Scientist: A lysine on one of the target's helices offers a binder both a positive charge and a long hydrocarbon stem. The target is a DUF4287 domain-containing protein from Actinomycetes, possibly just one domain, and the binder is a nanobody, numbered sequentially.

Target: MSFQAYLDNIETKTGRTPRQLIDEATEQGFDEKTKAGEILTWLSDAYGLGKGHGMAIVHVLKNGDRVGTEPEPLWLDGKASKPGR

Starting nanobody: QVQLAETGGGLVQPGGARTLSCAASESSFSMIFMGWYRQAPGKPRELVAEIKDEGSIWYGDSLKGRFTISRDNAANTVNLQMNNLAPEDTALYYCNALFVLNRWMFDYWGQGTQVTVSS

Computed backbone of the complex, before any changes:
Amino acid sequence: MSFQAYLDNIETKTGRTPRQLIDEATEQGFDEKTKAGEILTWLSDAYGLGKGHGMAIVHVLKNGDRVGTEPEPLWLDGKASKPGR
Amino acid sequence: QVQLAETGGGLVQPGGARTLSCAASESSFSMIFMGWYRQAPGKPRELVAEIKDEGSIWYGDSLKGRFTISRDNAANTVNLQMNNLAPEDTALYYCNALFVLNRWMFDYWGQGTQVTVSS
Repeated sequence: MSFQAYLDNIETKTGRTPRQLIDEATEQGFDEKTKAGEILTWLSDAYGLGKGHGMAIVHVLKNGDRVGTEPEPLWLDGKASKPGR
Repeated sequence: QVQLAETGGGLVQPGGARTLSCAASESSFSMIFMGWYRQAPGKPRELVAEIKDEGSIWYGDSLKGRFTISRDNAANTVNLQMNNLAPEDTALYYCNALFVLNRWMFDYWGQGTQVTVSS
């Protein structure tokens, strides 16, 4: 499953966009230096997210909206607002 | 293609111990997660233990501290030490691994190894 598919499923499961979850994580004091396991535990406890879904959020928090050298960024602002292209 | 090979299952007496081991067929991939799930007949699959490449560990709630997970990142191998086994630990134990290639996450499962606890 692609990172974008995980992010879209997170919105379906939680009712939150990926950007909203990143904002909440930042309010918890998490940043790019926080151990991934701490963030994953929080996502599991608060939202019931499994390791695949949680890792998609951890990636965005640590690396922004890019995955490796892929040309297109991840969409964080909800499925309904995706560009029409 | 990644294949996961479980070893260490079998029949064990109550109070006994077992070590399960799992190795991935491709050592060139870096597994982000490796771990163990189990499924008894008629029950949902449940987490036993899981370890991330940076060392974070999660155990299932029902284990009462009897199990210890460890991994060898270079060998893509995960081990589960199970102590003080009881009949409720009887299940098919599945190795699981997660890795990333480009913008894809891959979630692989072994065929499972049976652990049976009976007198």

How do they meet?

Colleague: That lysine, K51, forms a salt bridge with the binder's E50 and hydrogen bonds with its Y37 and N96. CDR1 and CDR2 cover the target's L40 and M55, while CDR3 pairs backbone to backbone with its M1 and F3. Every structure and outcome here is a computed prediction, with no binding measured.

Scientist: Does the opening round, F33V/R103N, impair predicted binding?

Colleague: Yes, it does. The binder's F33 covers target L40, K51 and M55, and its R103 lies along target V67 and E70. Both swaps shorten side chains, perhaps sacrificing that coverage, but the variant has no reliable placement to inspect.

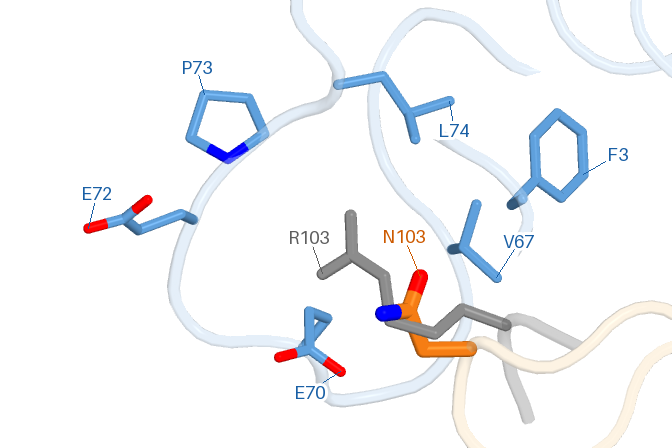
R103N near target F3, V67 and E70, with the old side chain gray, the new one orange and target residues blue. Throughout, dashed lines are the polar contacts of just the one model drawn; some don't hold up in repeat predictions, and the text doesn't count them.

Scientist: What is the expected effect of F33W/L98W/D107Y?

Colleague: Weaker predicted binding. All three binder positions border target K51, so larger rings might crowd it. Without a dependable pose, that remains a guess.

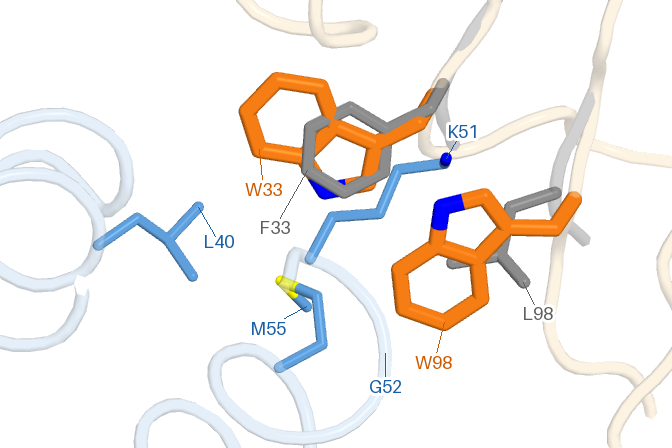
F33W and L98W, laid onto the earlier pose, with target L40, K51 and M55.

Scientist: Is V100I/N102G worth synthesizing for tighter binding?

Colleague: Likely yes; it is predicted to bind better and becomes the best design so far. In CDR3, I100 keeps valine's contact with target F3 and adds a little hydrophobic bulk. Position 102 stays peripheral, where glycine may ease the loop's turn. Either swap could be responsible.

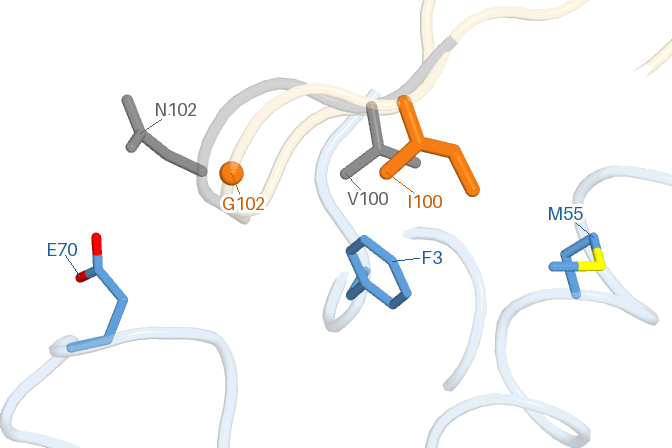
V100I and N102G with target F3, M55 and E70.

Scientist: Does E54L/S56R/D107S hurt that design's predicted binding?

Colleague: Yes, severely. Leucine cannot make the hydrogen bond from the binder's E54 to the target's G37 backbone, and arginine brings positive charge near target K35. Position 107 only grazes target K51. No credible pose emerges to test these explanations.

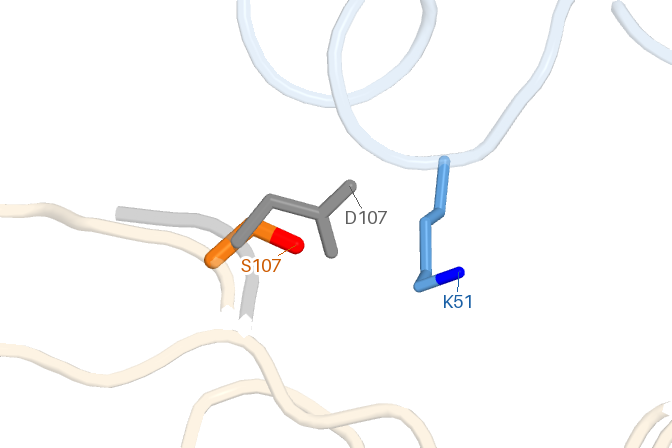
D107S, laid onto the earlier pose, beside target K51.

Scientist: What should I expect from G102S/M105L/D107F?

Colleague: Much weaker predicted binding, with no trustworthy pose. The binder's M105 nestles among target F3, Y6, G52, M55 and A56, where branched leucine may fit less well. The two peripheral swaps could also contribute.

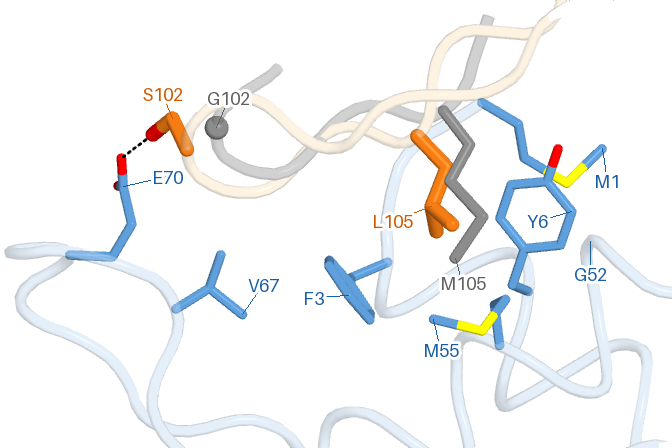
M105L and G102S with target F3, Y6, M55 and V67.

Scientist: Is S56E/W104Y worth making?

Colleague: No, it is predicted to bind worse. The binder's E56 gains hydrogen bonds to the target's A36 and G37 backbone, and Y104 keeps tryptophan's contacts with target M1 and S2. However, the binder's W58 loses target L40 and its hydrogen bond to T41, which may outweigh the gain.

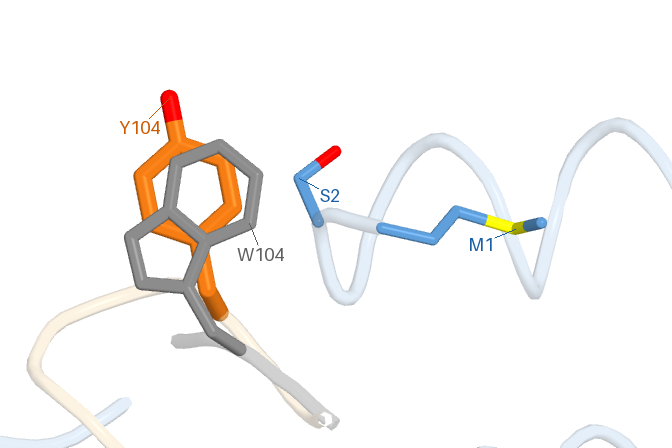
W104Y beside target M1 and S2.

Scientist: Does S56L/I100F/G102D weaken binding in the prediction?

Colleague: Yes, greatly. Phenylalanine may be too large against target F3, and aspartate introduces negative charge near target E70. The binder's position 56 previously just brushed target G37. With no convincing placement, the cause stays open.

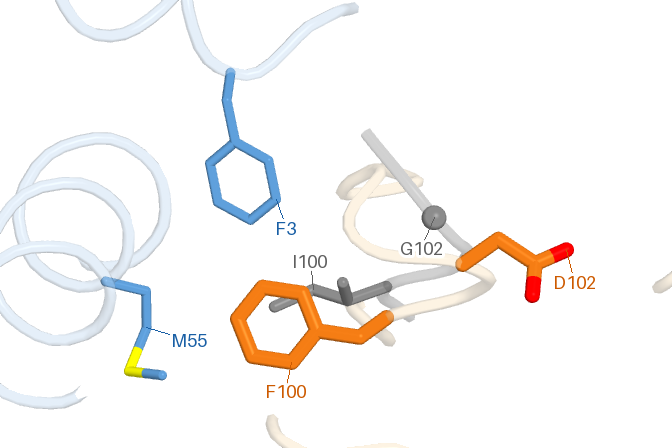
I100F and G102D with target F3 and M55.

Scientist: What is K52F/W104Y expected to do?

Colleague: It is expected to diminish binding. In CDR2, F52 adds target A36 to lysine's contacts with L40 and M55, and the binder's Y104 holds its place. But its F33 and W58 both lose target L40, so the new ring may displace its neighbours.

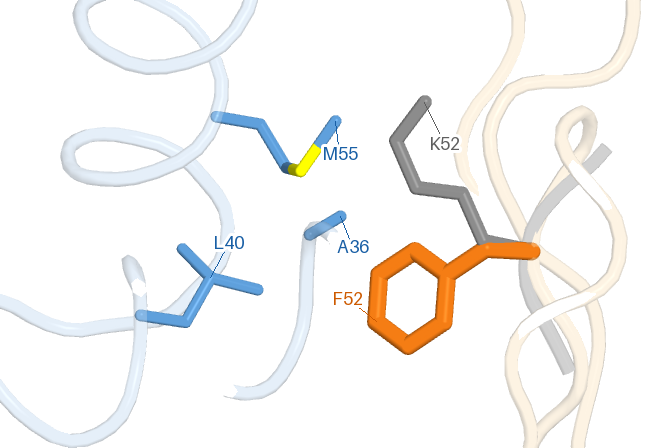
K52F, with the old binder laid onto the new pose, near target A36, L40 and M55.

Scientist: Does W58A/R103W/D107K merit synthesis?

Colleague: No, its predicted binding is far worse. Alanine removes the binder ring covering target G37 and L40, position 103 loses its positive charge beside target E70, and position 107 gains one near target K51. Any could matter, as the pose is unresolved.

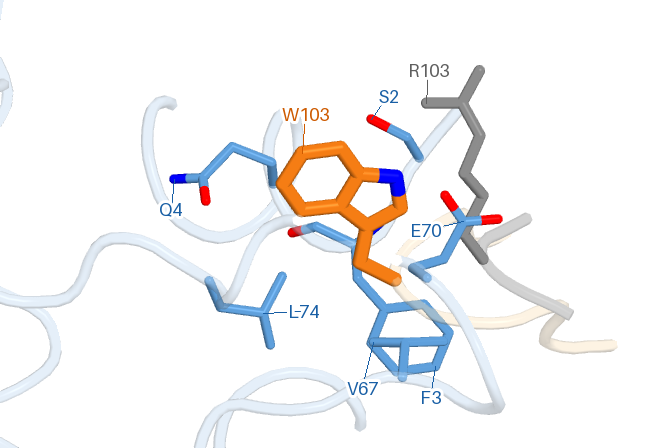
R103W, laid onto the earlier pose, with target F3, V67 and E70.

Scientist: Does S30I/F33Y/W104Y impair predicted binding?

Colleague: No, it improves it, giving a new best design so far. The binder's Y33 trades target L40 and K51 for A36 while keeping M55, Y104 retains target S2, and I30 makes no lasting contact. CDR2 gains contacts with target K35, including a hydrogen bond from the I57 backbone. The binder's W58 loses target L40 here too, so that loss alone cannot explain the earlier setbacks.

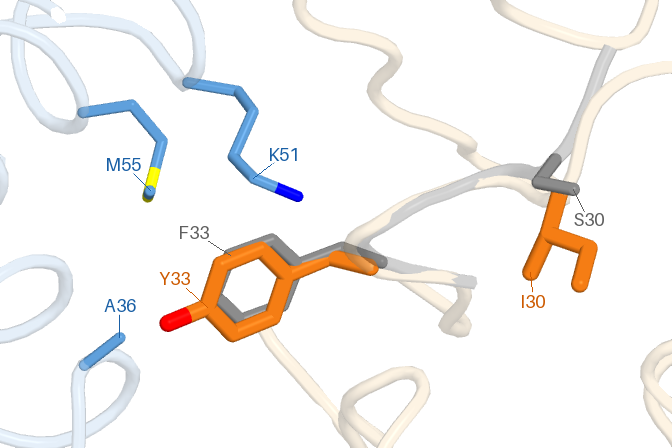
F33Y and S30I, with the old binder laid onto the new pose, near target A36, K51 and M55.

Scientist: What is the expected effect of E54G/S56E/I57T?

Colleague: Sharply reduced binding is expected. The binder's S56 and I57 hold target K35, while E54 has no stable partner. Changing all three may reshape CDR2, though the predicted placement is too uncertain to tell.

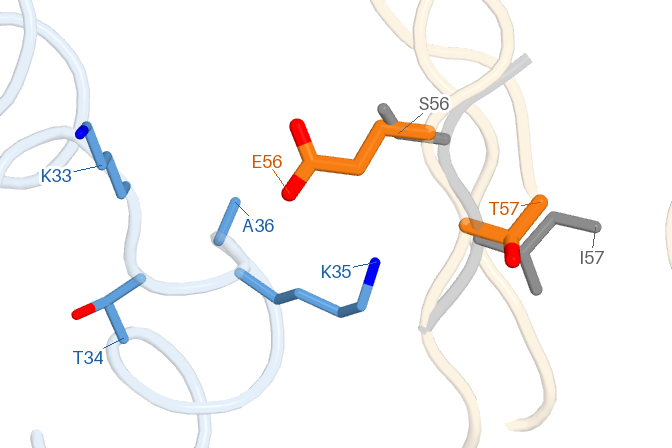
S56E and I57T with target T34, K35 and A36.

Scientist: Is I32L/K52F worth synthesizing?

Colleague: Likely yes; predicted binding improves, and both swaps carry forward. Neither position had a consistent contact in the best design so far. Now L32 reaches target M55, and F52 covers target A36, L40 and M55, a fitting hydrophobic match. The pose shifts, and the binder's Y33 and Y37 engage target K51. Since K52F also appeared in a losing round, its neighbours seem to matter.

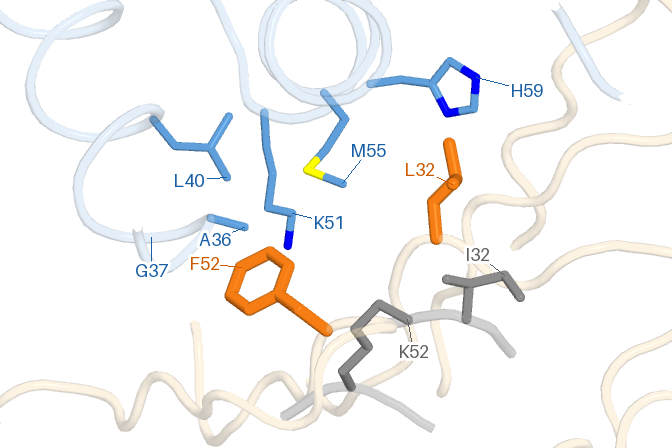
K52F and I32L with target A36, L40 and M55.

Scientist: Does Y33H/R103K harm predicted binding?

Colleague: Yes, it does. The binder's H33 hydrogen-bonds to target K51 but gives up tyrosine's contact with M55, while K103 preserves arginine's contacts with target F3 and E70. The binder's W58 also leaves target L40. Lost hydrophobic coverage is a plausible cause.

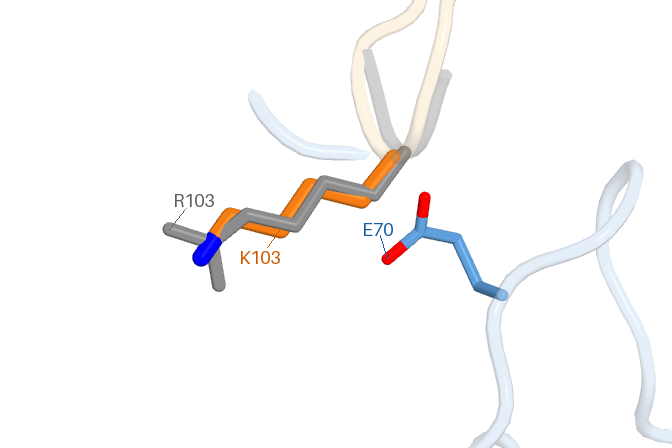
R103K beside target E70.

Scientist: What do you expect from S56E/F99V/F106E?

Colleague: Stronger predicted binding, making this the best design so far. The binder's E56 keeps serine's contact with target K35 and hydrogen-bonds to the A36 and G37 backbone, where a helix's first turn can welcome a carboxylate. Neither binder phenylalanine held the target; V99 still doesn't, but E106 bonds to the target's M1 backbone. S56E also featured in losing rounds, so credit belongs to the combination.

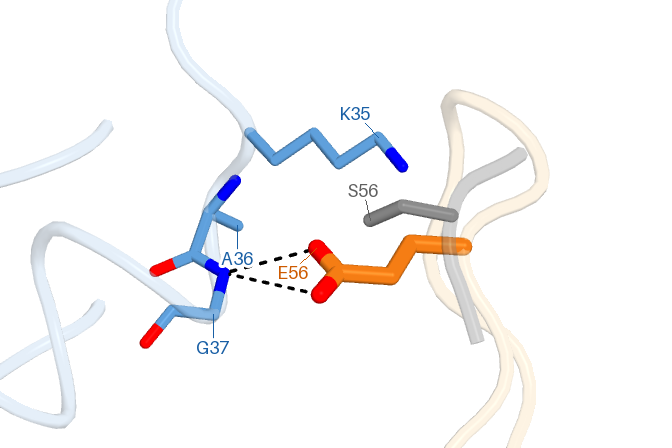
S56E with target K35, A36 and G37.

Scientist: Would F29L/L101R be worth making?

Colleague: Probably not; predicted binding looks about the same. Neither binder position engages the target before or after, and the swaps are not kept.

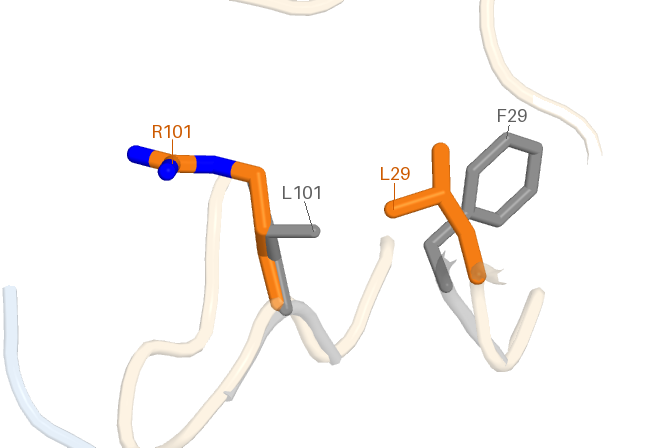
F29L and L101R, with no target residue close enough to draw.

Scientist: Does E50F/G102N/E106K impair modelled binding?

Colleague: Yes, badly. The binder's F50 still touches target K51 but cannot form the salt bridge, and K106 loses the bond to target M1. Position 102 gives up only glancing contacts. Removing both acidic anchors likely explains much of the drop.

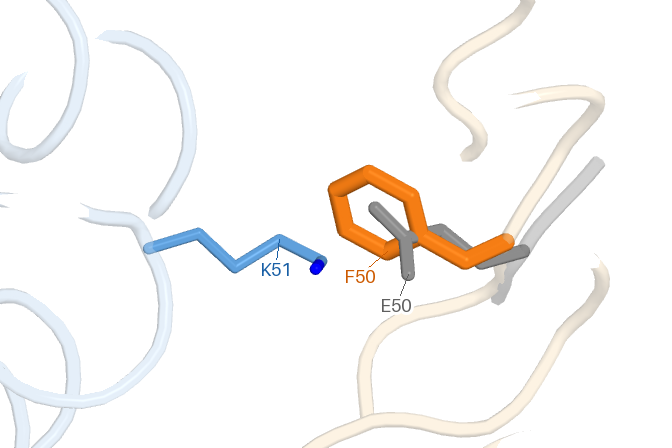
E50F beside target K51.

Scientist: What is the expected effect of E50Q/I100V?

Colleague: It is expected to weaken binding. The binder's Q50 hydrogen-bonds to target K51 but lacks the charge for a salt bridge. Its I100 rested against target F3 and H59, whereas the smaller valine only skims F3 and V67. Both losses may count.

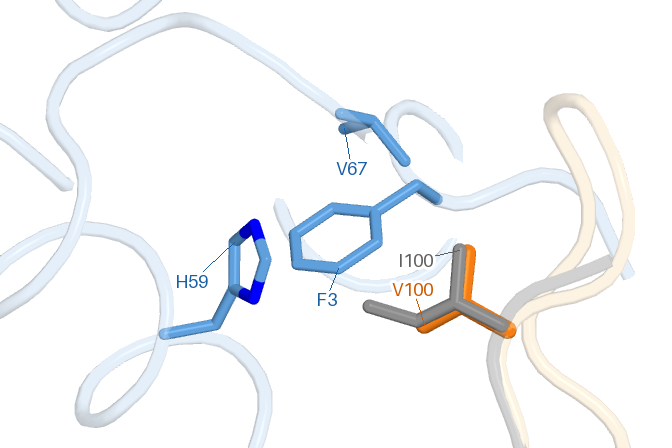
I100V with target F3, H59 and V67.

Scientist: Is F52Y/Y104V worth synthesizing?

Colleague: No, it is predicted to bind much worse. The binder's Y52 keeps the same partners, though it brings a hydroxyl to a hydrophobic patch. V104 largely loses the ring's hold on target M1 and S2. The binder's E106 also releases target M1, and its W58 leaves L40, so both ends of the interface appear to suffer.

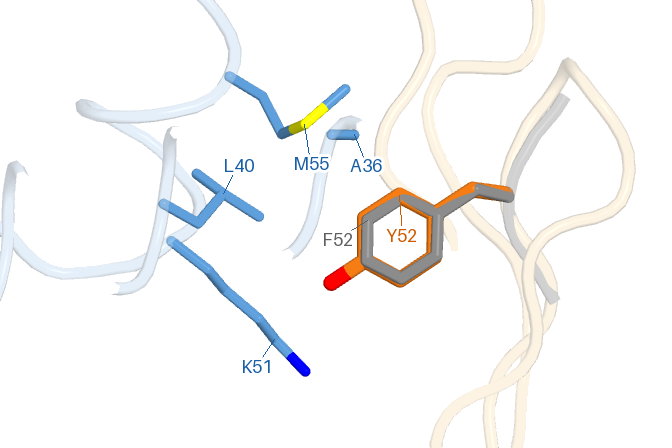
F52Y with target A36, L40 and M55.

Scientist: Does Y33D/M105L impair predicted binding?

Colleague: Yes, it does. The binder's D33 gains a salt bridge to target K51 but abandons M55. L105 retains target M1, Y6 and A56 but loses F3 and M55, and the binder's L32 also leaves M55. The extra charge pair apparently cannot repay uncovering that methionine.

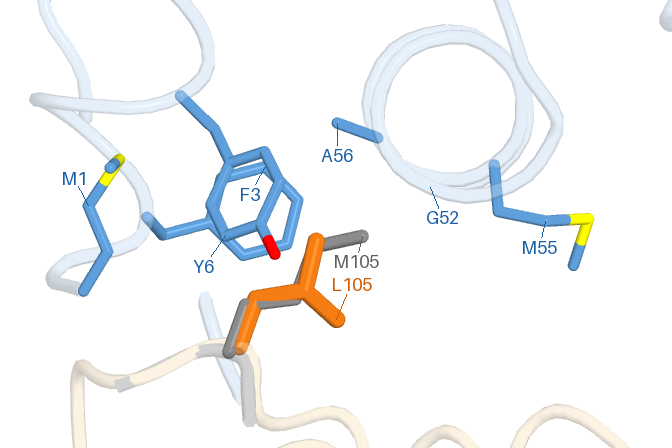
M105L with target F3, Y6, M55 and A56.

Scientist: Which design comes out best overall?

Colleague: The one from the S56E/F99V/F106E round, carrying S30I/I32L/F33Y/K52F/S56E/F99V/V100I/N102G/W104Y/F106E. It is predicted to bind far better than the start, with a confidently modelled interface.

Final nanobody: QVQLAETGGGLVQPGGARTLSCAASESSFIMLYMGWYRQAPGKPRELVAEIFDEGEIWYGDSLKGRFTISRDNAANTVNLQMNNLAPEDTALYYCNALVILGRYMEDYWGQGTQVTVSS

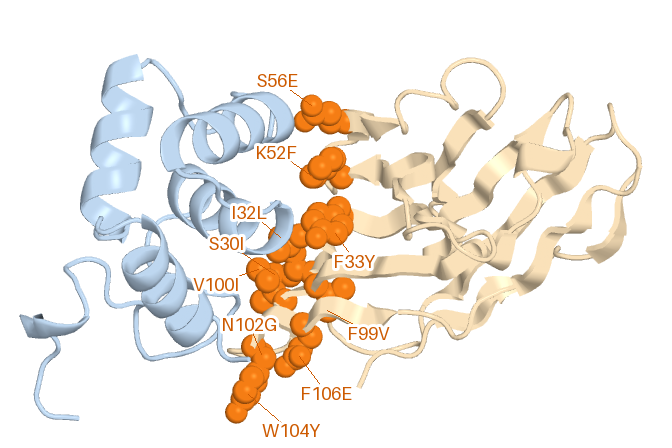
The final complex, with the target pale blue, the binder pale orange and side chains that differ from the start as orange spheres.

Scientist: So what does this target want from a binder?

Colleague: The predictions favor an acidic partner for target K51, supplied by the binder's E50 and supported by Y37. Around target L40 and M55 they favor hydrophobic coverage: leucine at binder position 32 and aromatic rings at 33, 52 and 58. Near the target's N-terminus, they favor isoleucine at 100, an aromatic at 104 and flexible methionine at 105, with backbone pairing through 103 and 105. Glutamates at 56 and 106 suit exposed target backbone.

They disfavor neutralizing the binder's E50, shrinking its contacting rings, or trading coverage of target M55 for another polar bond to K51. Every round combines swaps, so these preferences are inferences and may depend on the surrounding residues.